Sequence variants of a minibinder against a YbjN domain-containing protein

The target was a YbjN domain-containing protein from Erythrobacteraceae.

Target sequence: MKYATTLAALAVLSLSAPAAAQEPITSISAGKPAELTVVMMNAGYTVELAEDGIGDPMIISELIGMPLRIYFYGCDEEDNSGCTSLQLSTGFDRRKPWSRGEALQISEQLRYAAVRLDEEGDPFISWDIYTGDGIPTTVFLASLDEFARTIQLTADIVFAEEEQAKK

Starting binder sequence: MLDILQQALKNGKITPKTLKRIVTSLVKEDLPEYKNFTVEVEKEKGSGLFGSEDEYTIKITFYED

All structures and binding changes described here were computed predictions rather than experimental observations.

(1) Three binder replacements, D to G at position 3, R to K at position 21 and L to Y at position 26, gave a far poorer predicted binder, with no reliable pose. In the parent sequence, D3 and R21 hydrogen-bonded to the backbone of target E23 and L49, respectively, and L26 rested on target A34. Glycine may have loosened the first helix, or tyrosine crowded A34. The parent sequence was retained.

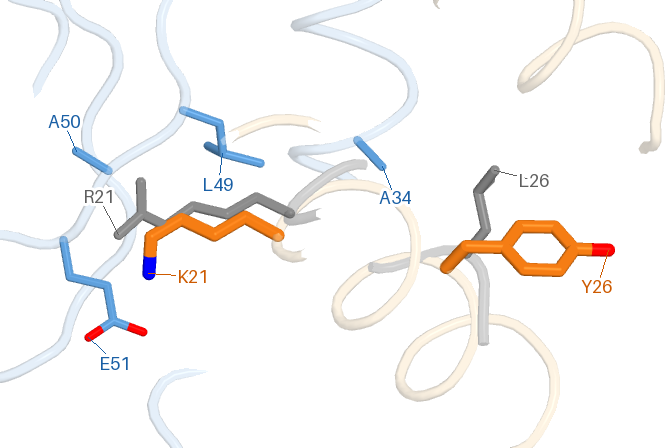
R to K at position 21 and L to Y at position 26 near target A34 and L49–E51, with old side chains gray, new ones orange and target residues blue. Dashes in these pictures mark polar contacts in a single prediction; the description keeps to bonds found in a majority of the models.

(2) With Q to E at position 7, L to Y at position 26 and T to F at position 57, predicted binding was much weaker, and the variant was discarded. No dependable complex emerged. Binder Q7 had lain against target Q22 and V38 and hydrogen-bonded to N42 and the E23 backbone, a role that glutamate, lacking a side-chain donor, might fill poorly. Binder T57 had only grazed target V12.

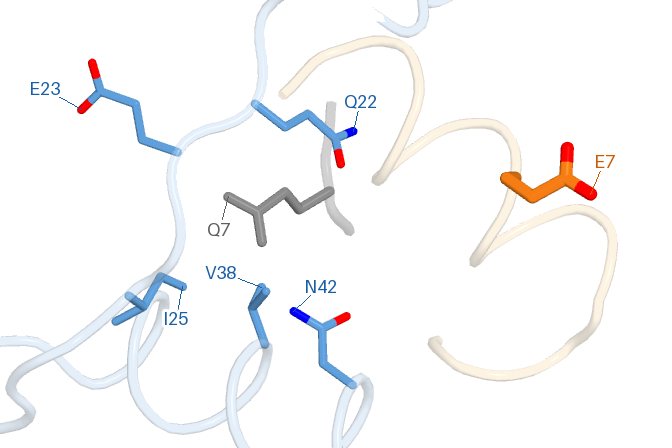
Q to E at position 7, overlaid on the earlier pose, near target Q22, E23, V38 and N42.

(3) Replacing K with Q at position 10 and E with P at position 53 left predicted binding essentially unchanged. Binder Q10 gained a hydrogen bond to target Q22, perhaps offsetting the loss of that between binder D3 and target E23. Loop position 53 made no lasting contact in either form. Neither replacement was kept.

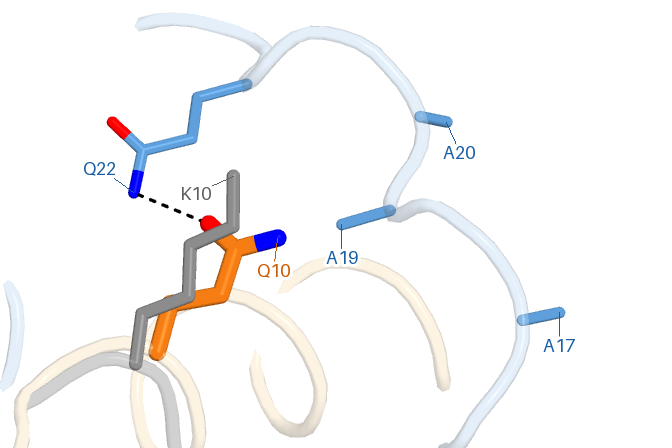
K to Q at position 10 near target A17, A19, A20 and Q22.

(4) The predicted effect of I to A at position 14, I to N at position 22 and F to I at position 62 was strongly negative. The variant could not be placed reliably and was dropped. Binder I14 and I22 had covered target M41 and A34, respectively, so smaller or polar residues plausibly removed hydrophobic packing. Binder F62 had only brushed target L7–A9.

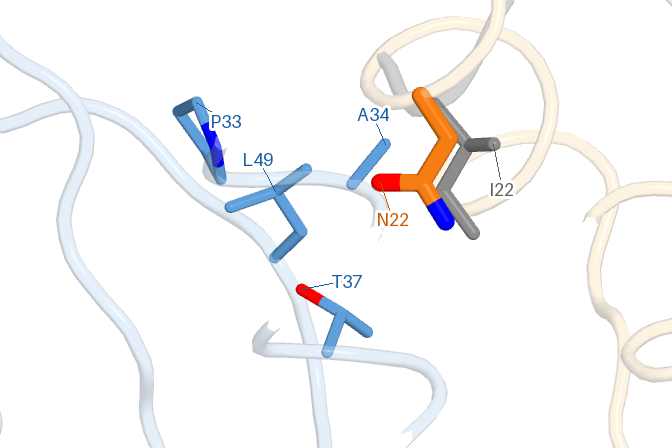
I to N at position 22, overlaid on the earlier pose, near target P33, A34, T37 and L49.

(5) Q to V at position 7 with E to W at position 64 made a much poorer predicted binder, and the parent sequence stood. The binding mode was uncertain. Valine could not supply the side-chain hydrogen bonds of binder Q7, although tryptophan might also have disturbed the contact of binder E64 with target L7.

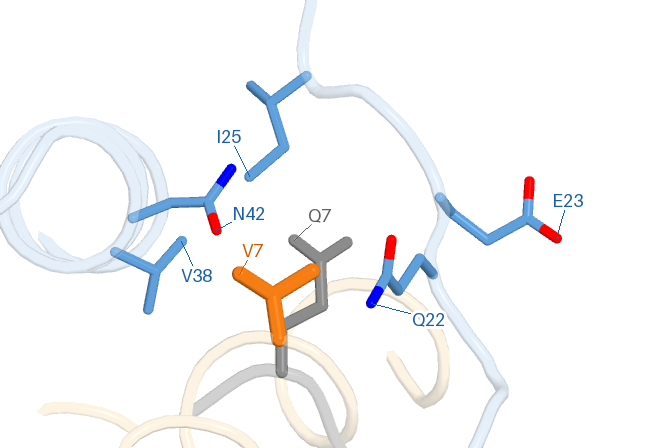
Q to V at position 7 near target Q22, E23, V38 and N42.

(6) After A to V at position 8, L to K at position 9 and E to R at position 29, predicted binding was far weaker. This variant also lacked a credible pose and was set aside. Lysine introduced charge where binder L9 had met target L15, and arginine could have repelled target K32, the neighbor of binder E29. Valine added bulk near target V38.

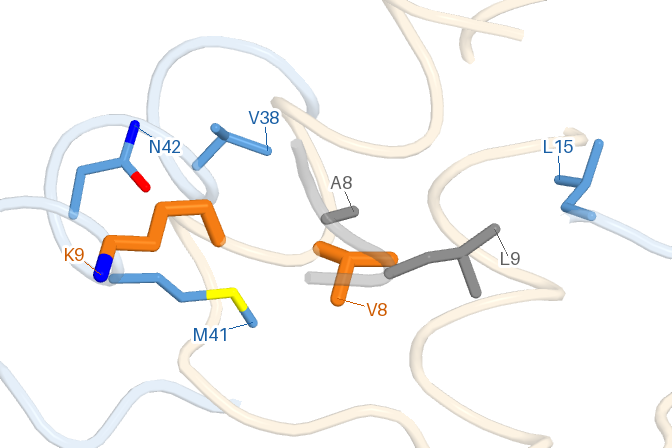
A to V at position 8 and L to K at position 9, overlaid on the earlier pose, near target L15, V38, M41 and N42.

(7) I to W at position 4, A to L at position 8 and L to F at position 26 had a large negative predicted effect and were not retained. Binder I4 had nestled against target I25, A34 and E35, with binder A8 and L26 facing the same target helix. Enlarging all three may have overfilled this surface, though no trustworthy pose was available to confirm it.

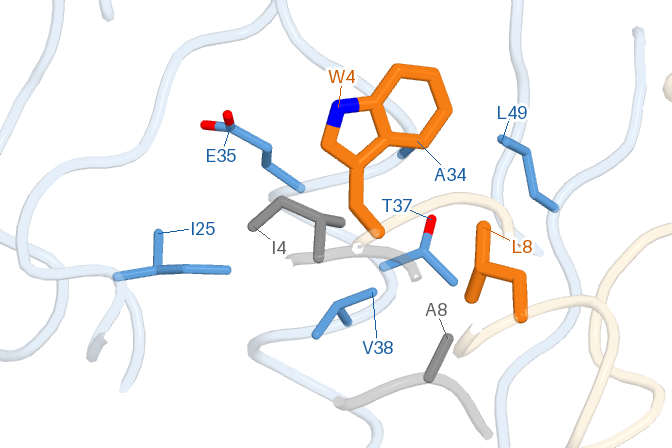
I to W at position 4 and A to L at position 8 near target I25, A34, E35 and V38.

(8) The variant with Q to E at position 7, E to Q at position 29 and I to E at position 60 was a far poorer predicted binder, leaving the parent sequence in place. Its placement was unresolved. Besides altering the hydrogen bonding of binder Q7, it removed the negative charge beside target K32 and put one near the nonpolar target segment A9–A11.

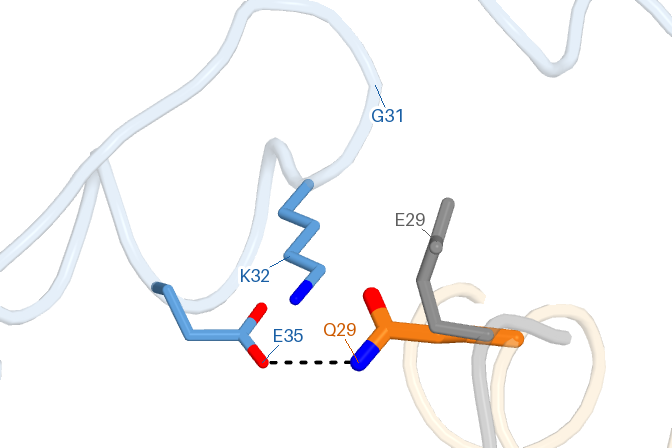
E to Q at position 29 near target G31, K32 and E35.

(9) I to V at position 14 and I to M at position 22 produced stronger predicted binding. Binder V14 preserved the contact with target M41, while the longer, flexible M22 reached target T37 as well as A34. Binder N11 gained a hydrogen bond to the backbone of target M41, and binder T18 and S25 settled against target L49 and P33, respectively, suggesting a closer overall fit. This variant became the parent sequence.

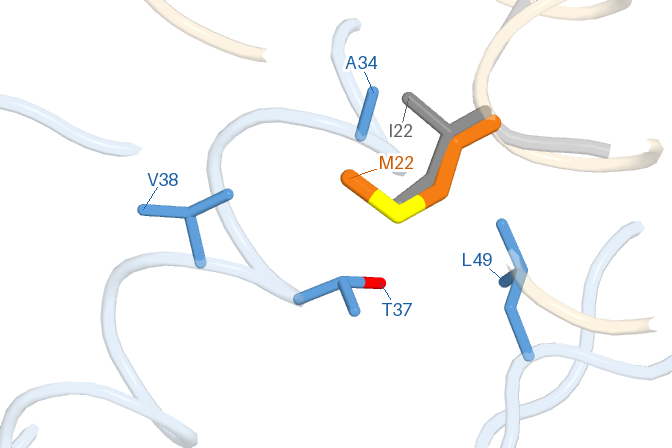
I to M at position 22 near target A34, T37, V38 and L49.

(10) For I to L at position 4, Q to K at position 6 and N to S at position 11, the predicted effect was negative. Binder L4 exchanged target A34 for V38, K6 largely withdrew from target Q22, and the shorter S11 lost the hydrogen bond to target M41. Packing between binder T18 and target L49 also disappeared. The parent sequence was kept.

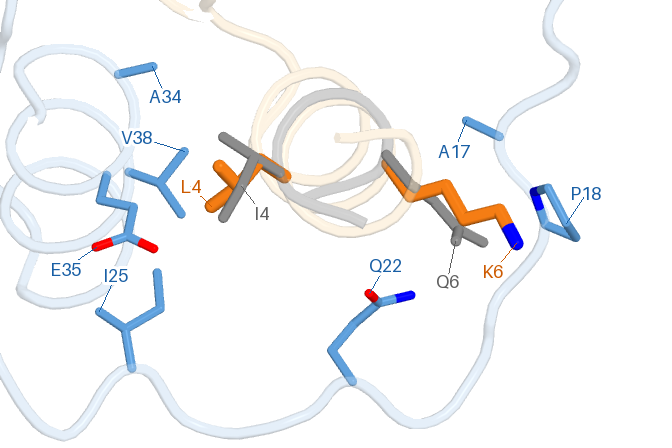
I to L at position 4 and Q to K at position 6 near target Q22, I25, A34, E35 and V38.

(11) L to E at position 2, S to A at position 25 and I to V at position 58 were together neutral for predicted binding and were not adopted. Binder position 2 stayed clear of the target, and V58 only skimmed target A11. Binder A25 met target P33 as serine had, suggesting that the hydroxyl was dispensable, while binder T18 lost its packing against target L49.

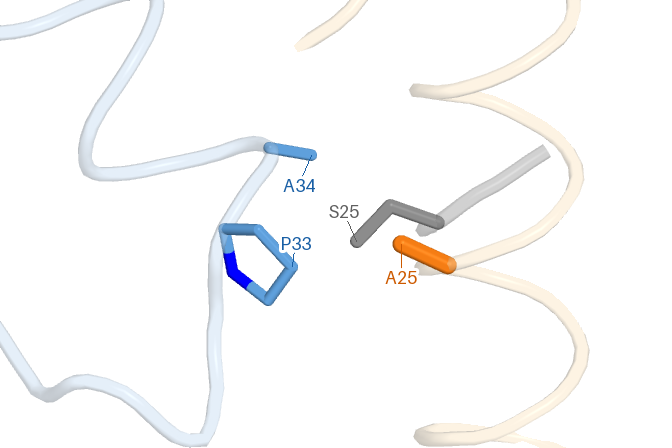
S to A at position 25 near target P33 and A34.

(12) Predicted binding became much weaker with D to R at position 3, E to G at position 29 and I to T at position 58. No convincing pose was found, and the variant was abandoned. Binder D3 had contacted the target only marginally and I58 not steadily, so their contacts explained little. Glycine removed the side chain facing target K32 and may have destabilized the second helix.

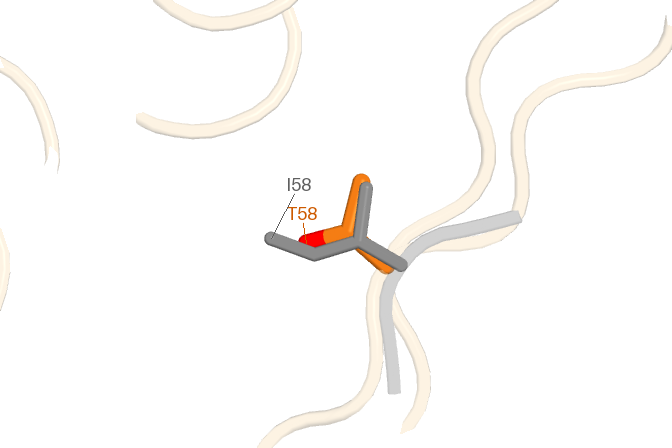
I to T at position 58, overlaid on the earlier pose, with no target residue close enough to be drawn.

(13) P to V at position 16, R to L at position 21 and I to V at position 58 yielded a better predicted binder, which became the parent sequence. Binder L21 still lay across target L49–E51, despite losing arginine's hydrogen bond to L49 and salt bridge to E51. Binder V58 formed a backbone hydrogen bond with target L13 and touched L15, whereas V16, like proline, made no stable contact. Binder L5, Q6 and L9 gained contacts with target L15, P18 and S16, respectively, and N11 lost its hydrogen bond to target M41. Since V58 had also appeared in neutral variant 11, it probably did not act alone.

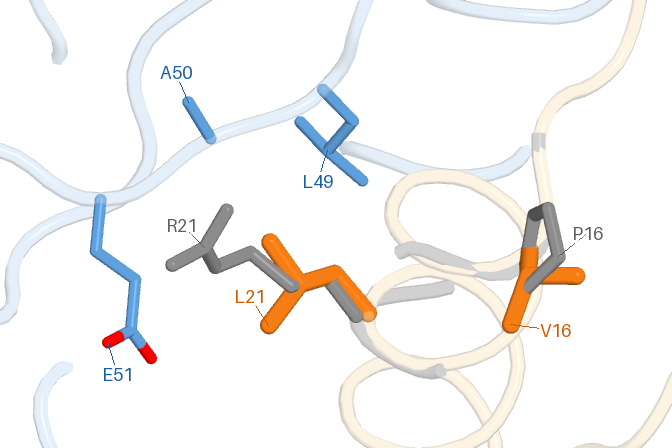
P to V at position 16 and R to L at position 21 near target L49, A50 and E51.

(14) With L to E at position 2, K to E at position 17 and S to A at position 25, predicted binding stayed about the same. Binder A25 remained against target P33. Charge reversal at position 17 removed a salt bridge to target E48 and packing against A50, and binder Y63 and E64 lost contacts with target A8 and L7. These contacts were apparently not essential. The parent sequence was unchanged.

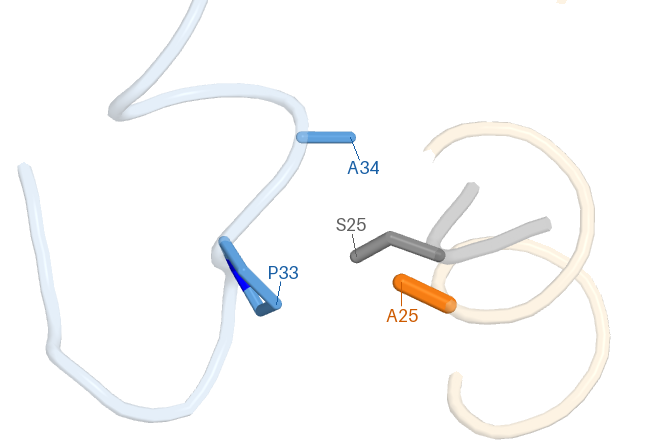
S to A at position 25 beside target P33 and A34.

(15) The predicted effect of L to E at position 2 and L to V at position 9 was negligible, and neither was carried forward. Binder E2 lay at the fringe of the interface, and V9 kept leucine's contacts with target L15 and S16, suggesting that a smaller hydrophobic residue sufficed. Binder F62 gained a backbone hydrogen bond to target A8, while E64 lost its bond to target L7.

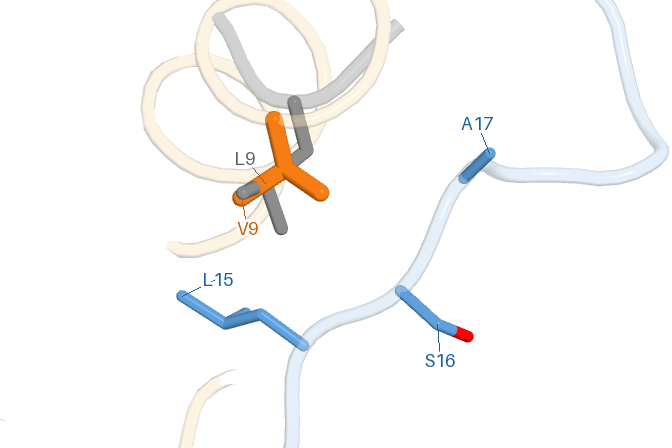
L to V at position 9 near target L15, S16 and A17.

(16) V to I at position 14, Y to W at position 56 and I to M at position 60 gave a far poorer predicted binder. The pose shifted: binder positions 56 and 60 lost their backbone hydrogen bonds to target L15 and A11, I14 scarcely reached target M41, and binder I4 left target I25, A34 and E35. Because isoleucine had occupied position 14 at the start, disrupted strand pairing seemed the likelier cause. The parent sequence was retained.

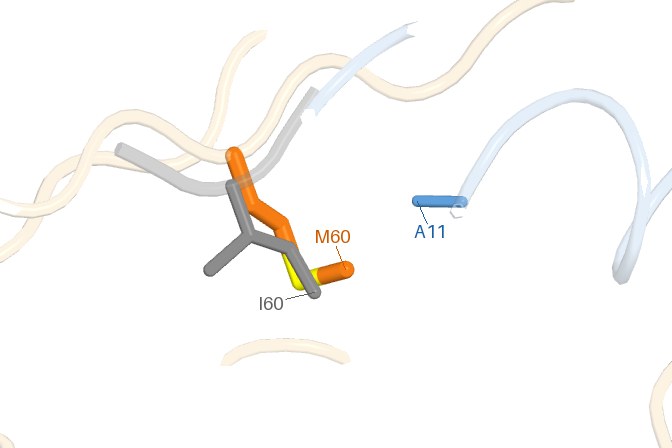
I to M at position 60 near target A11.

Variant 13 was the best design overall and a far better predicted binder than the starting sequence. It carried V14, V16, L21, M22 and V58 and had a confidently modelled interface.

Final binder sequence: MLDILQQALKNGKVTVKTLKLMVTSLVKEDLPEYKNFTVEVEKEKGSGLFGSEDEYTVKITFYED

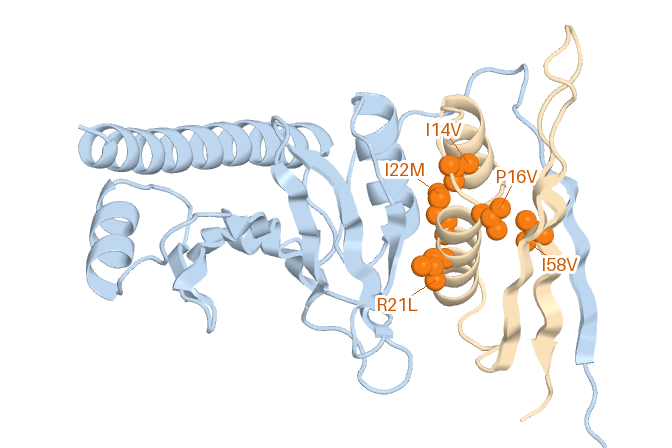
The final complex, with the target pale blue, the binder pale orange and side chains differing from the start shown as orange spheres.

The predictions favored aliphatic binder residues against the target helix spanning P33–N42: I4 at A34 and E35, V14 at M41, and M22 and L26 at A34, with a small residue at position 25 beside P33. They also favored L21 over target L49–E51 and leucine or valine at position 9 against target L15. Polar contacts came from binder Q7 and N11 at target N42, T18 at the target L49 backbone and K28 at the target D79 backbone, while E29 faced target K32. Binder Y56, V58, I60, F62 and E64 paired through their backbones with target L7–L15. Binder positions 2, 10, 17 and 53 appeared tolerant. The predictions disfavored variants that replaced Q7 or E29, placed aromatics at positions 4 or 26, enlarged A8, made positions 9, 22, 58 or 60 polar, or disturbed the strand pairing, although each such replacement was only ever tested alongside others.